# Designing a minibinder against Clostridium PilZ

The target is the type IV pilus assembly protein PilZ from Clostridium.

Target sequence: MDTREEIELINKRKFFRVYLKKPICTETSIVQLNGKSVKTHATSICVNDIGIGGLRFSSKLKLPIGDNIIYEFKLKLLHKRYSFRGSIVWKSEKENDEIAYGVHFQMDNKDIPGYFTVFNDLALIIKRRSQHHGCSFCDFKTCPNIPL

Starting binder sequence: QSFDYRRYFRAQFRRAARARNSEALYEVLERGFRDLLSEEDLEEISALAYFVDPDNEDDFLDAVADYIEDVAERKNQ

Folding the sequences together gives this model.
Amino acid sequence: MDTREEIELINKRKFFRVYLKKPICTETSIVQLNGKSVKTHATSICVNDIGIGGLRFSSKLKLPIGDNIIYEFKLKLLHKRYSFRGSIVWKSEKENDEIAYGVHFQMDNKDIPGYFTVFNDLALIIKRRSQHHGCSFCDFKTCPNIPL
Amino acid sequence: QSFDYRRYFRAQFRRAARARNSEALYEVLERGFRDLLSEEDLEEISALAYFVDPDNEDDFLDAVADYIEDVAERKNQ
């Protein structure tokens, strides 16, 4: 595989998305603010789709967006815990004060084949309507906009 | 005579953030930045209360204060 074919394959994998009928309950925290590394407490959000290039989530929280705030997203997929970093690049207001957010991941190209395998396996399990063991699917009772 | 508004703001922000009270944070921010920040900015910054880690509070709140000032500067250029 030459360099142009390798780049095209990497780009194709970056557009692959798994669309979730039930959202995955995901922990998000802020890890960088204006280029300064920070340690923060995580809060829960509901991921609606995920792939190599990023994820989409919903929340009632009015979160700051832009490339000067880096979020970390921690979720459980197929019995393993994963962590992704990215910035929120768009938002869209929905009904009932809910907001959809689009995240662009900071992902090293060397890691893409491994993550593509994970997401492809997830997509096959969802398509077959198999038992979703090891995934933290949201039942909306753990939504960050519902006080405990 | 000289009132340290930065120190006063940070003290009030820490208080509201420790309580995870975004409404109290909004009120503090509005009093300090009403003429400099939009309502959307105030709401977004107030949500940062949900991210405060008590073990790393001072570093985070200093970063948030700098972020707020940077947003205010950009809005008034």

All structures and outcomes here are computed predictions; no affinity has been measured.

## Helices 3 and 4 and the loops

Round 1 makes two swaps in the binder's helix 4, Phe60→Leu and Asp62→Ser, and comes out far behind in the prediction. Phe60 rests against target Val38 and Thr40, whereas the smaller leucine keeps only Thr40. Position 62 grazes target Lys36 either way. Elsewhere, binder Asp66 gains a salt bridge to Lys36, while Asp53 leaves target His41 and Val64 leaves target Leu33. Reduced packing may be responsible, and the starting design remains the parent sequence.

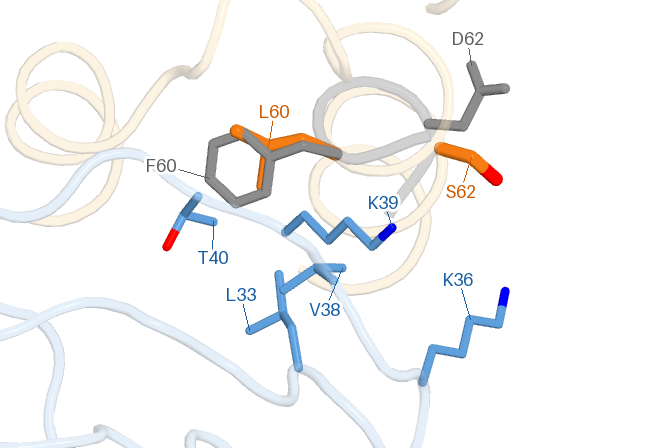
Phe60→Leu and Asp62→Ser near target Lys36, Val38 and Thr40, with old side chains gray, new ones orange and target residues blue. Each close-up shows one of several predicted models, with close polar atoms joined by dashes; the text goes by what most predictions agree on, which may be fewer bonds.

In round 2, Glu44→Met in helix 3 makes the modelled interface deteriorate. Methionine still lies against target Leu63 and Pro64 but cannot form glutamate's salt bridge with target Lys91, suggesting that the charge matters. Binder Val64 also loses its contact.

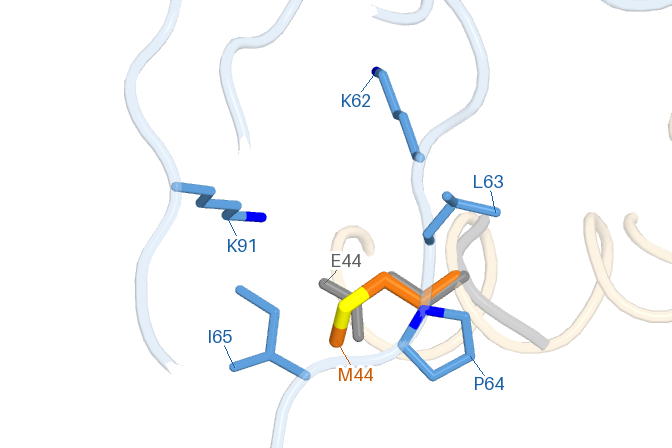
Glu44→Met near target Leu63, Pro64 and Lys91.

Round 3 combines Glu40→Trp with Asp53→Leu and falls far behind in the prediction. Glu40, in helix 3, originally pairs with target Lys91, and the loop residue Asp53 meets target Thr40 and His41. With both acids replaced by hydrophobic groups, the binder cannot be placed reliably, and neither swap can be singled out.

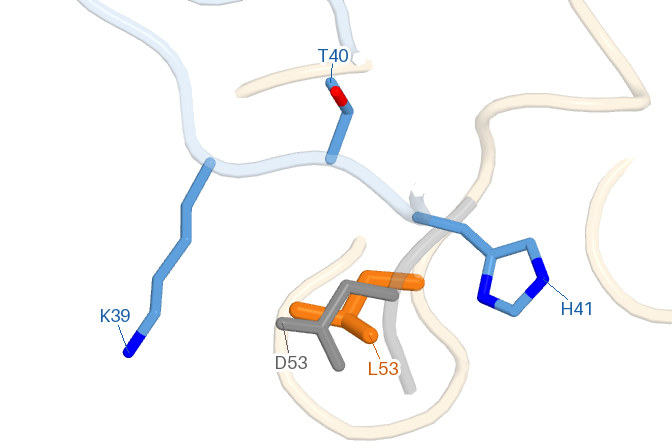
Asp53→Leu near target Lys39, Thr40 and His41.

With Arg20→Gln and Asp70→Asn, round 4 comes out about level in the prediction, so the parent sequence stays. Loop position 20 gives up target His41, and position 70 in helix 4 only brushes target Asn34 and now Asn68. Val64 again leaves target Leu33, so its contact, like that of Arg20, seems dispensable.

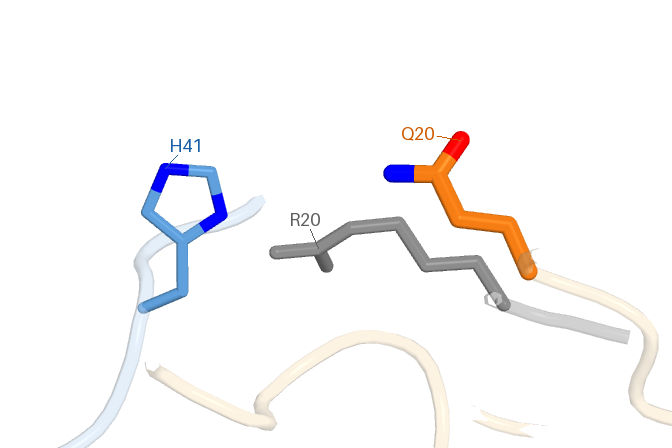
Arg20→Gln near target His41.

Round 5 tries Phe60→Asn alone, and the modelled interface deteriorates sharply. Asparagine hydrogen-bonds to the backbone of target Lys39 but abandons target Val38 and Thr40, and the Val64 contact also goes. A new polar bond apparently cannot replace the surface that an aromatic ring covers.

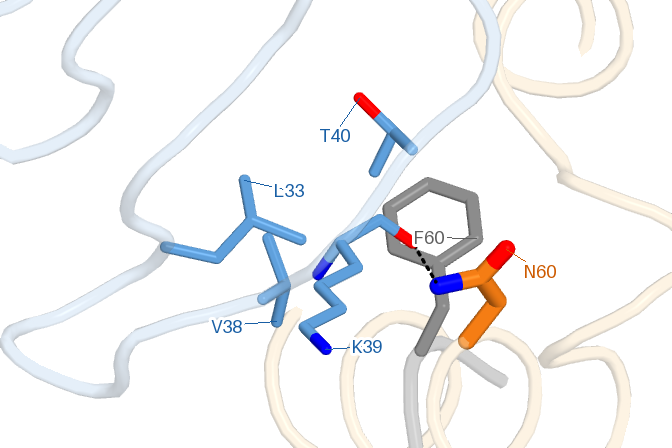
Phe60→Asn near target Val38, Lys39 and Thr40.

Asp53→His and Phe60→Ile put round 6 far behind in the prediction. Both original residues lean on target Thr40, and the variant has no dependable docking position. Isoleucine is hydrophobic but lacks a broad, flat face. That fits a preference for the ring at 60, although the histidine may contribute too.

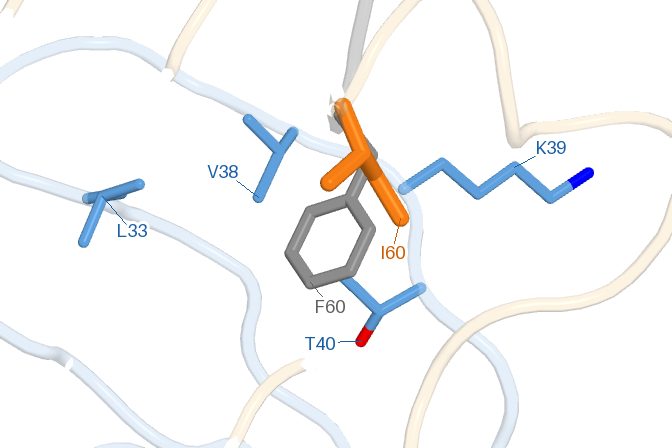
Phe60→Ile near target Leu33, Val38 and Thr40.

Round 7, Gln1→Met with Asp59→Glu, leaves the modelled interface essentially unchanged and is not carried forward. Neither residue at the binder's N-terminus holds a target contact. Position 59 in helix 4 loses only a glancing touch on target Lys36, and Val64 lets go again without evident cost.

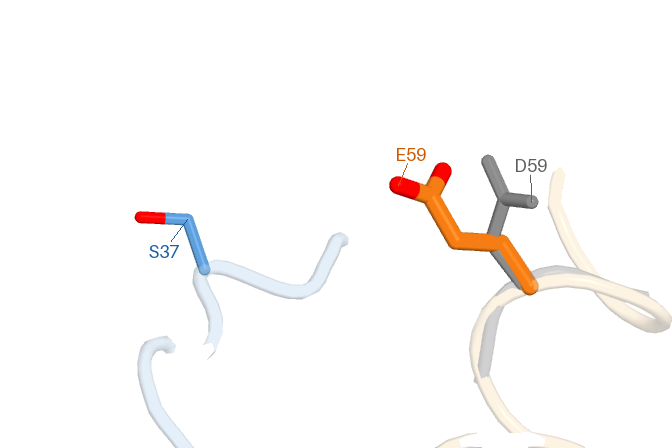
Asp59→Glu near target Ser37.

## The hydrophobic patch and its rim

In round 8, Arg20→Ile and Phe51→Leu come out far behind in the prediction. Phe51, in helix 3, nestles among target Thr28, Ser29, Ile30, Thr43 and Leu63, and its backbone hydrogen-bonds to that of target His41. The variant docks differently, with Leu51 against target Val89 and Ile20 making no lasting contact. Since round 4 tolerates losing Arg20, the missing ring is the likelier cause.

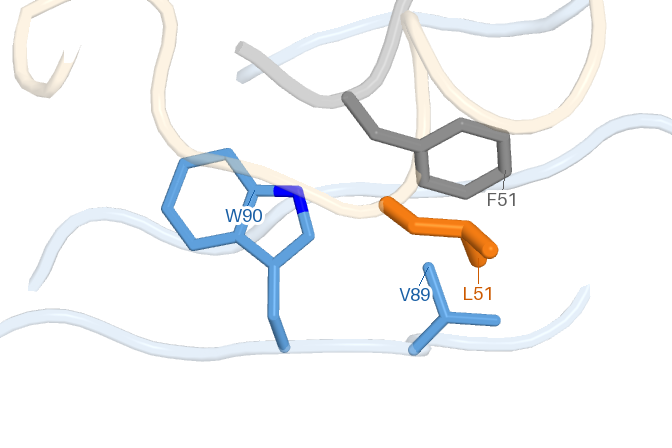
Phe51→Leu near target Val89 and Trp90, with the old binder laid onto the new pose.

Round 9 introduces Asp59→Tyr and Tyr67→Lys, and the modelled interface deteriorates severely. Tyr67, in helix 4, covers target Leu33 and Ile69, a nonpolar surface that probably suits a charged lysine poorly. The variant's placement is uncertain, however, and added bulk at 59 could also matter.

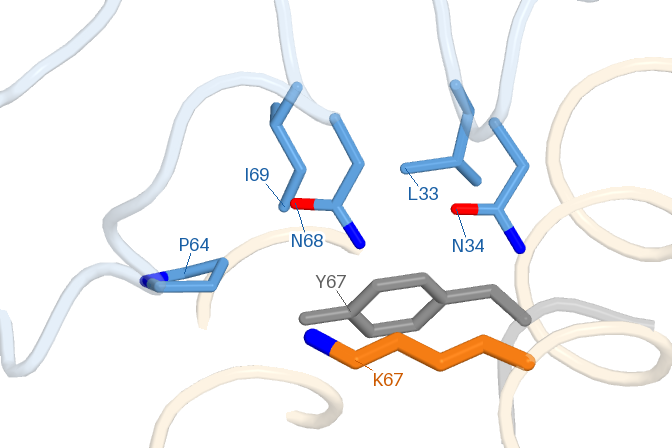
Tyr67→Lys near target Leu33 and Ile69, with the variant laid onto the earlier pose.

Arg20→Gln returns with Asp59→Ser in round 10, roughly tying the parent sequence in the prediction without replacing it. Contact with target His41 at position 20 and the faint touch on target Lys36 at 59 both disappear, suggesting that these positions are peripheral.

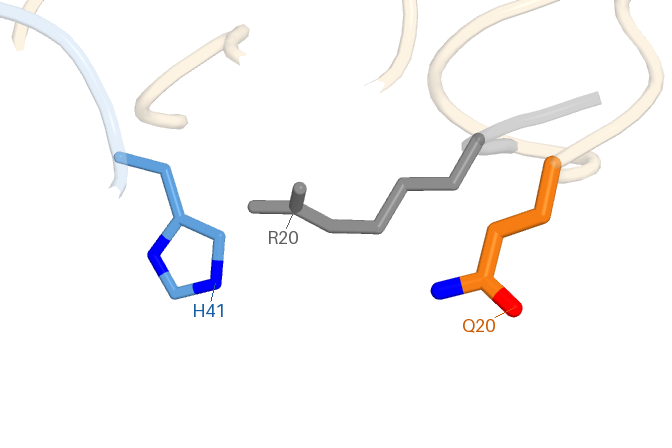
Arg20→Gln beside target His41.

## Behind the contact surface

Round 11 makes the swap Ala19→Thr in helix 1 and comes out ahead in the prediction. Neither residue holds on to the target, and neighbouring Arg20 loses target His41, so the contacts do not explain the gain. Thr19 joins the parent sequence.

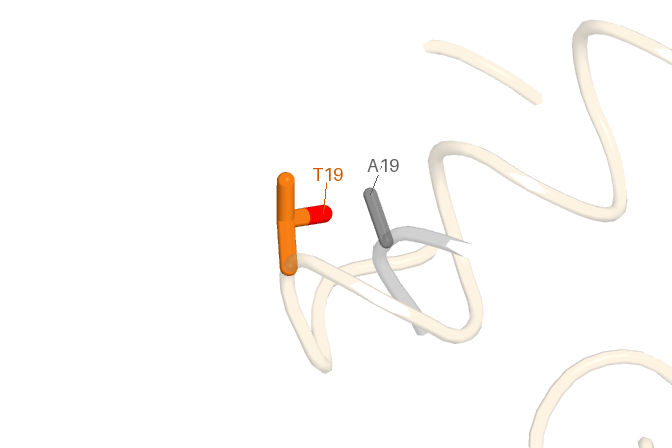
Ala19→Thr, with no target residue close enough to draw.

With Phe33→Leu in the binder's helix 2 and Pro54→Leu in a loop, the modelled interface improves in round 12. Neither position engages the target steadily, before or after. Yet Phe60 now reaches target Ile30, while Asp53 loses target His41 and Asn56 loosens from target Lys39. A smaller helix residue or a loop freed from proline's constraint might let the binder settle differently, but the effects cannot be separated. Both swaps enter the parent sequence.

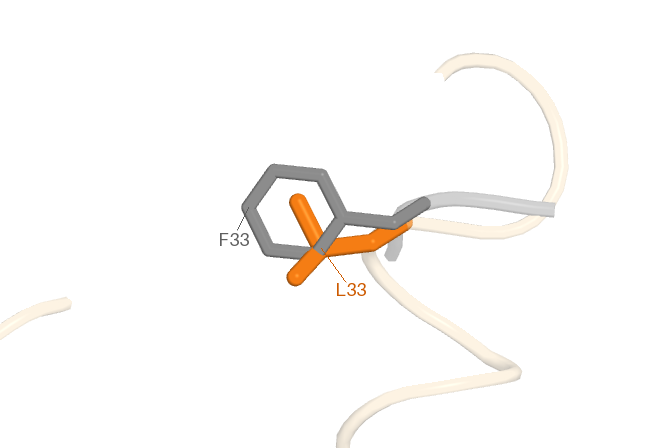
Binder Phe33→Leu, with no target residue near enough to show.

## The contact faces of helices 3 and 4

Round 13 pairs Phe51→Leu with Asp66→Gln and lands far behind in the prediction. In the current parent sequence, Phe51 touches target Thr40 and Tyr71 as well as its earlier partners, while Asp66 merely skims target Asn34. The variant finds no reliable placement, plausibly because leucine cannot fill the ring's space.

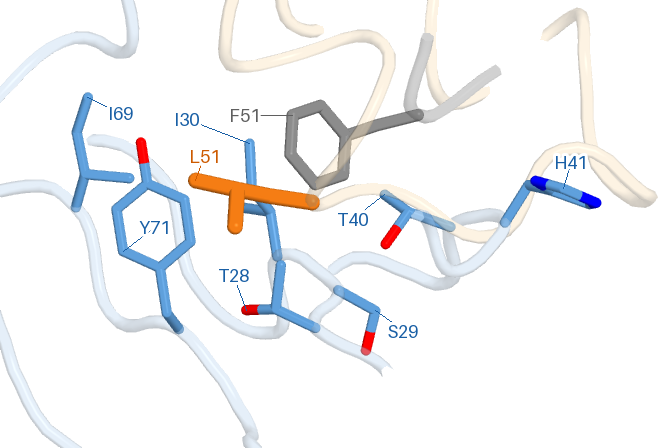
Phe51→Leu near target Thr28, Ile30 and Tyr71, with the variant laid onto the earlier pose.

Phe51→Leu and Asn56→Arg make the modelled interface deteriorate greatly in round 14. Asn56 has only slight contact with target Lys39 to lose, and the docking is again uncertain. Leu51 is never tested alone, but similar results with three different companion swaps point to it.

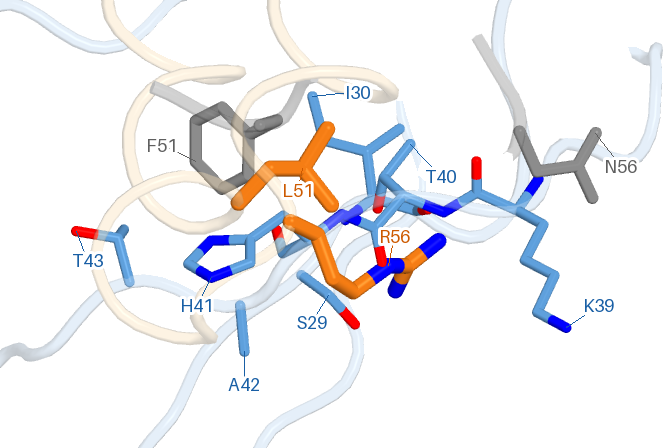
Phe51→Leu and Asn56→Arg near target Ile30, Lys39 and His41, with the variant laid onto the earlier pose.

Round 15, Leu48→Tyr with Tyr67→Ile, comes out far behind in the prediction. Leu48 in helix 3 sits against target Pro64, and Tyr67 against target Leu33 and Ile69. One swap may crowd its site and the other underfill its own, but there is no trustworthy model of the complex to tell.

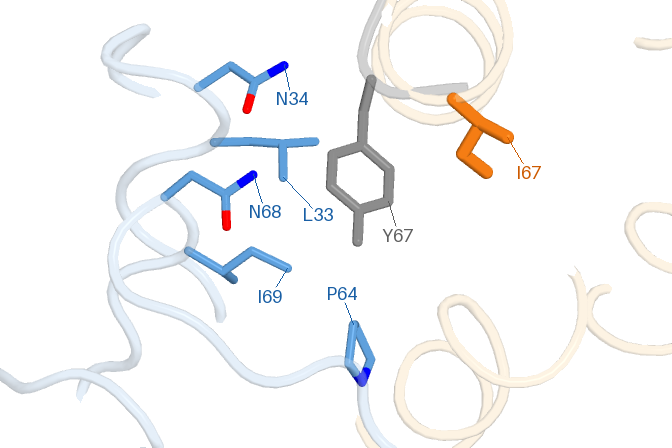
Tyr67→Ile near target Leu33 and Ile69, with the variant laid onto the earlier pose.

After Glu44→Gln and Tyr50→Leu in round 16, the modelled interface deteriorates. Leu50 preserves tyrosine's contact with target Leu61. Gln44 keeps target Pro64 but loses Leu63 and the Lys91 salt bridge. Binder Phe51, Phe60 and Tyr67 also slip from target Thr28, Ile30 and Ile69, respectively. As in round 2, the missing charge is a plausible cause, though Leu50 may share responsibility.

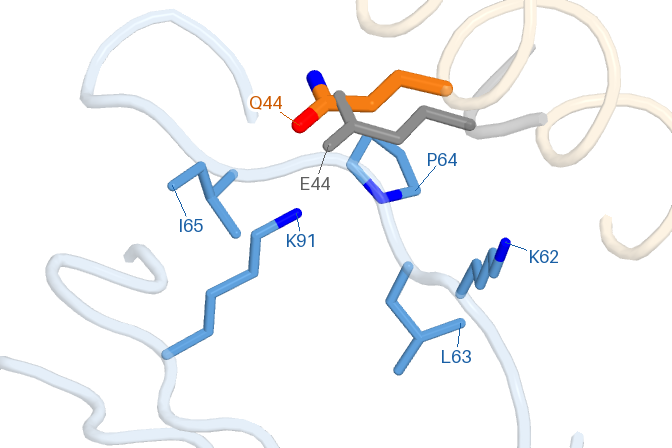
Glu44→Gln near target Leu63, Pro64 and Lys91.

Leu48→Lys and Asp59→Glu leave round 17 far behind in the prediction, and the binder's position is unresolved. Asp59 only grazes target Lys36 and Val38, and round 7 tolerates glutamate there. Suspicion therefore falls on Lys48, which puts a charge where leucine meets the nonpolar ring of target Pro64.

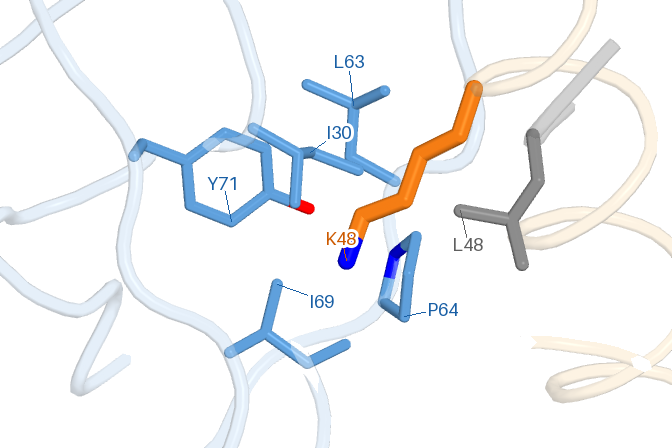
Leu48→Lys near target Leu63, Pro64 and Ile69, with the variant laid onto the earlier pose.

## The whole interface

The best design comes from round 12 and carries Ala19→Thr, Phe33→Leu and Pro54→Leu. It comes out ahead of the start in the prediction, with a confidently modelled interface.

Final binder sequence: QSFDYRRYFRAQFRRAARTRNSEALYEVLERGLRDLLSEEDLEEISALAYFVDLDNEDDFLDAVADYIEDVAERKNQ

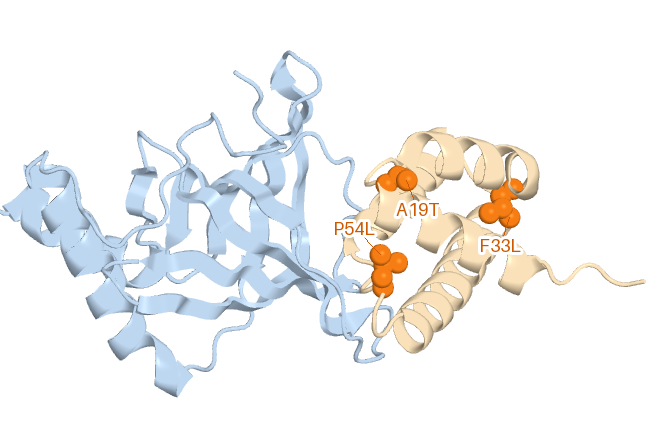
The final complex, with the target pale blue, the binder pale orange and side chains that differ from the start as orange spheres.

The predictions favor a binder with an aromatic center: Phe51 in the target patch around Ile30, Leu63 and Tyr71, Phe60 against target Ile30, Val38 and Thr40, and Tyr67 over target Leu33 and Ile69. Around it, binder Leu48, Tyr50 and Ala63 offer nonpolar surface to target Pro64, Leu61 and Leu33, respectively, and Asp53 meets target Thr40. Acidic side chains suit the target's lysines, with Glu40 and Glu44 pairing with Lys91 and Glu43 with Lys62.

The predictions disfavor replacing the rings at 51, 60 or 67, neutralizing Glu44, or putting charge or bulk at 48, although only positions 44 and 60 have support from single swaps. They favor keeping this contact face intact and exploring positions off it, where the gains in these rounds arise.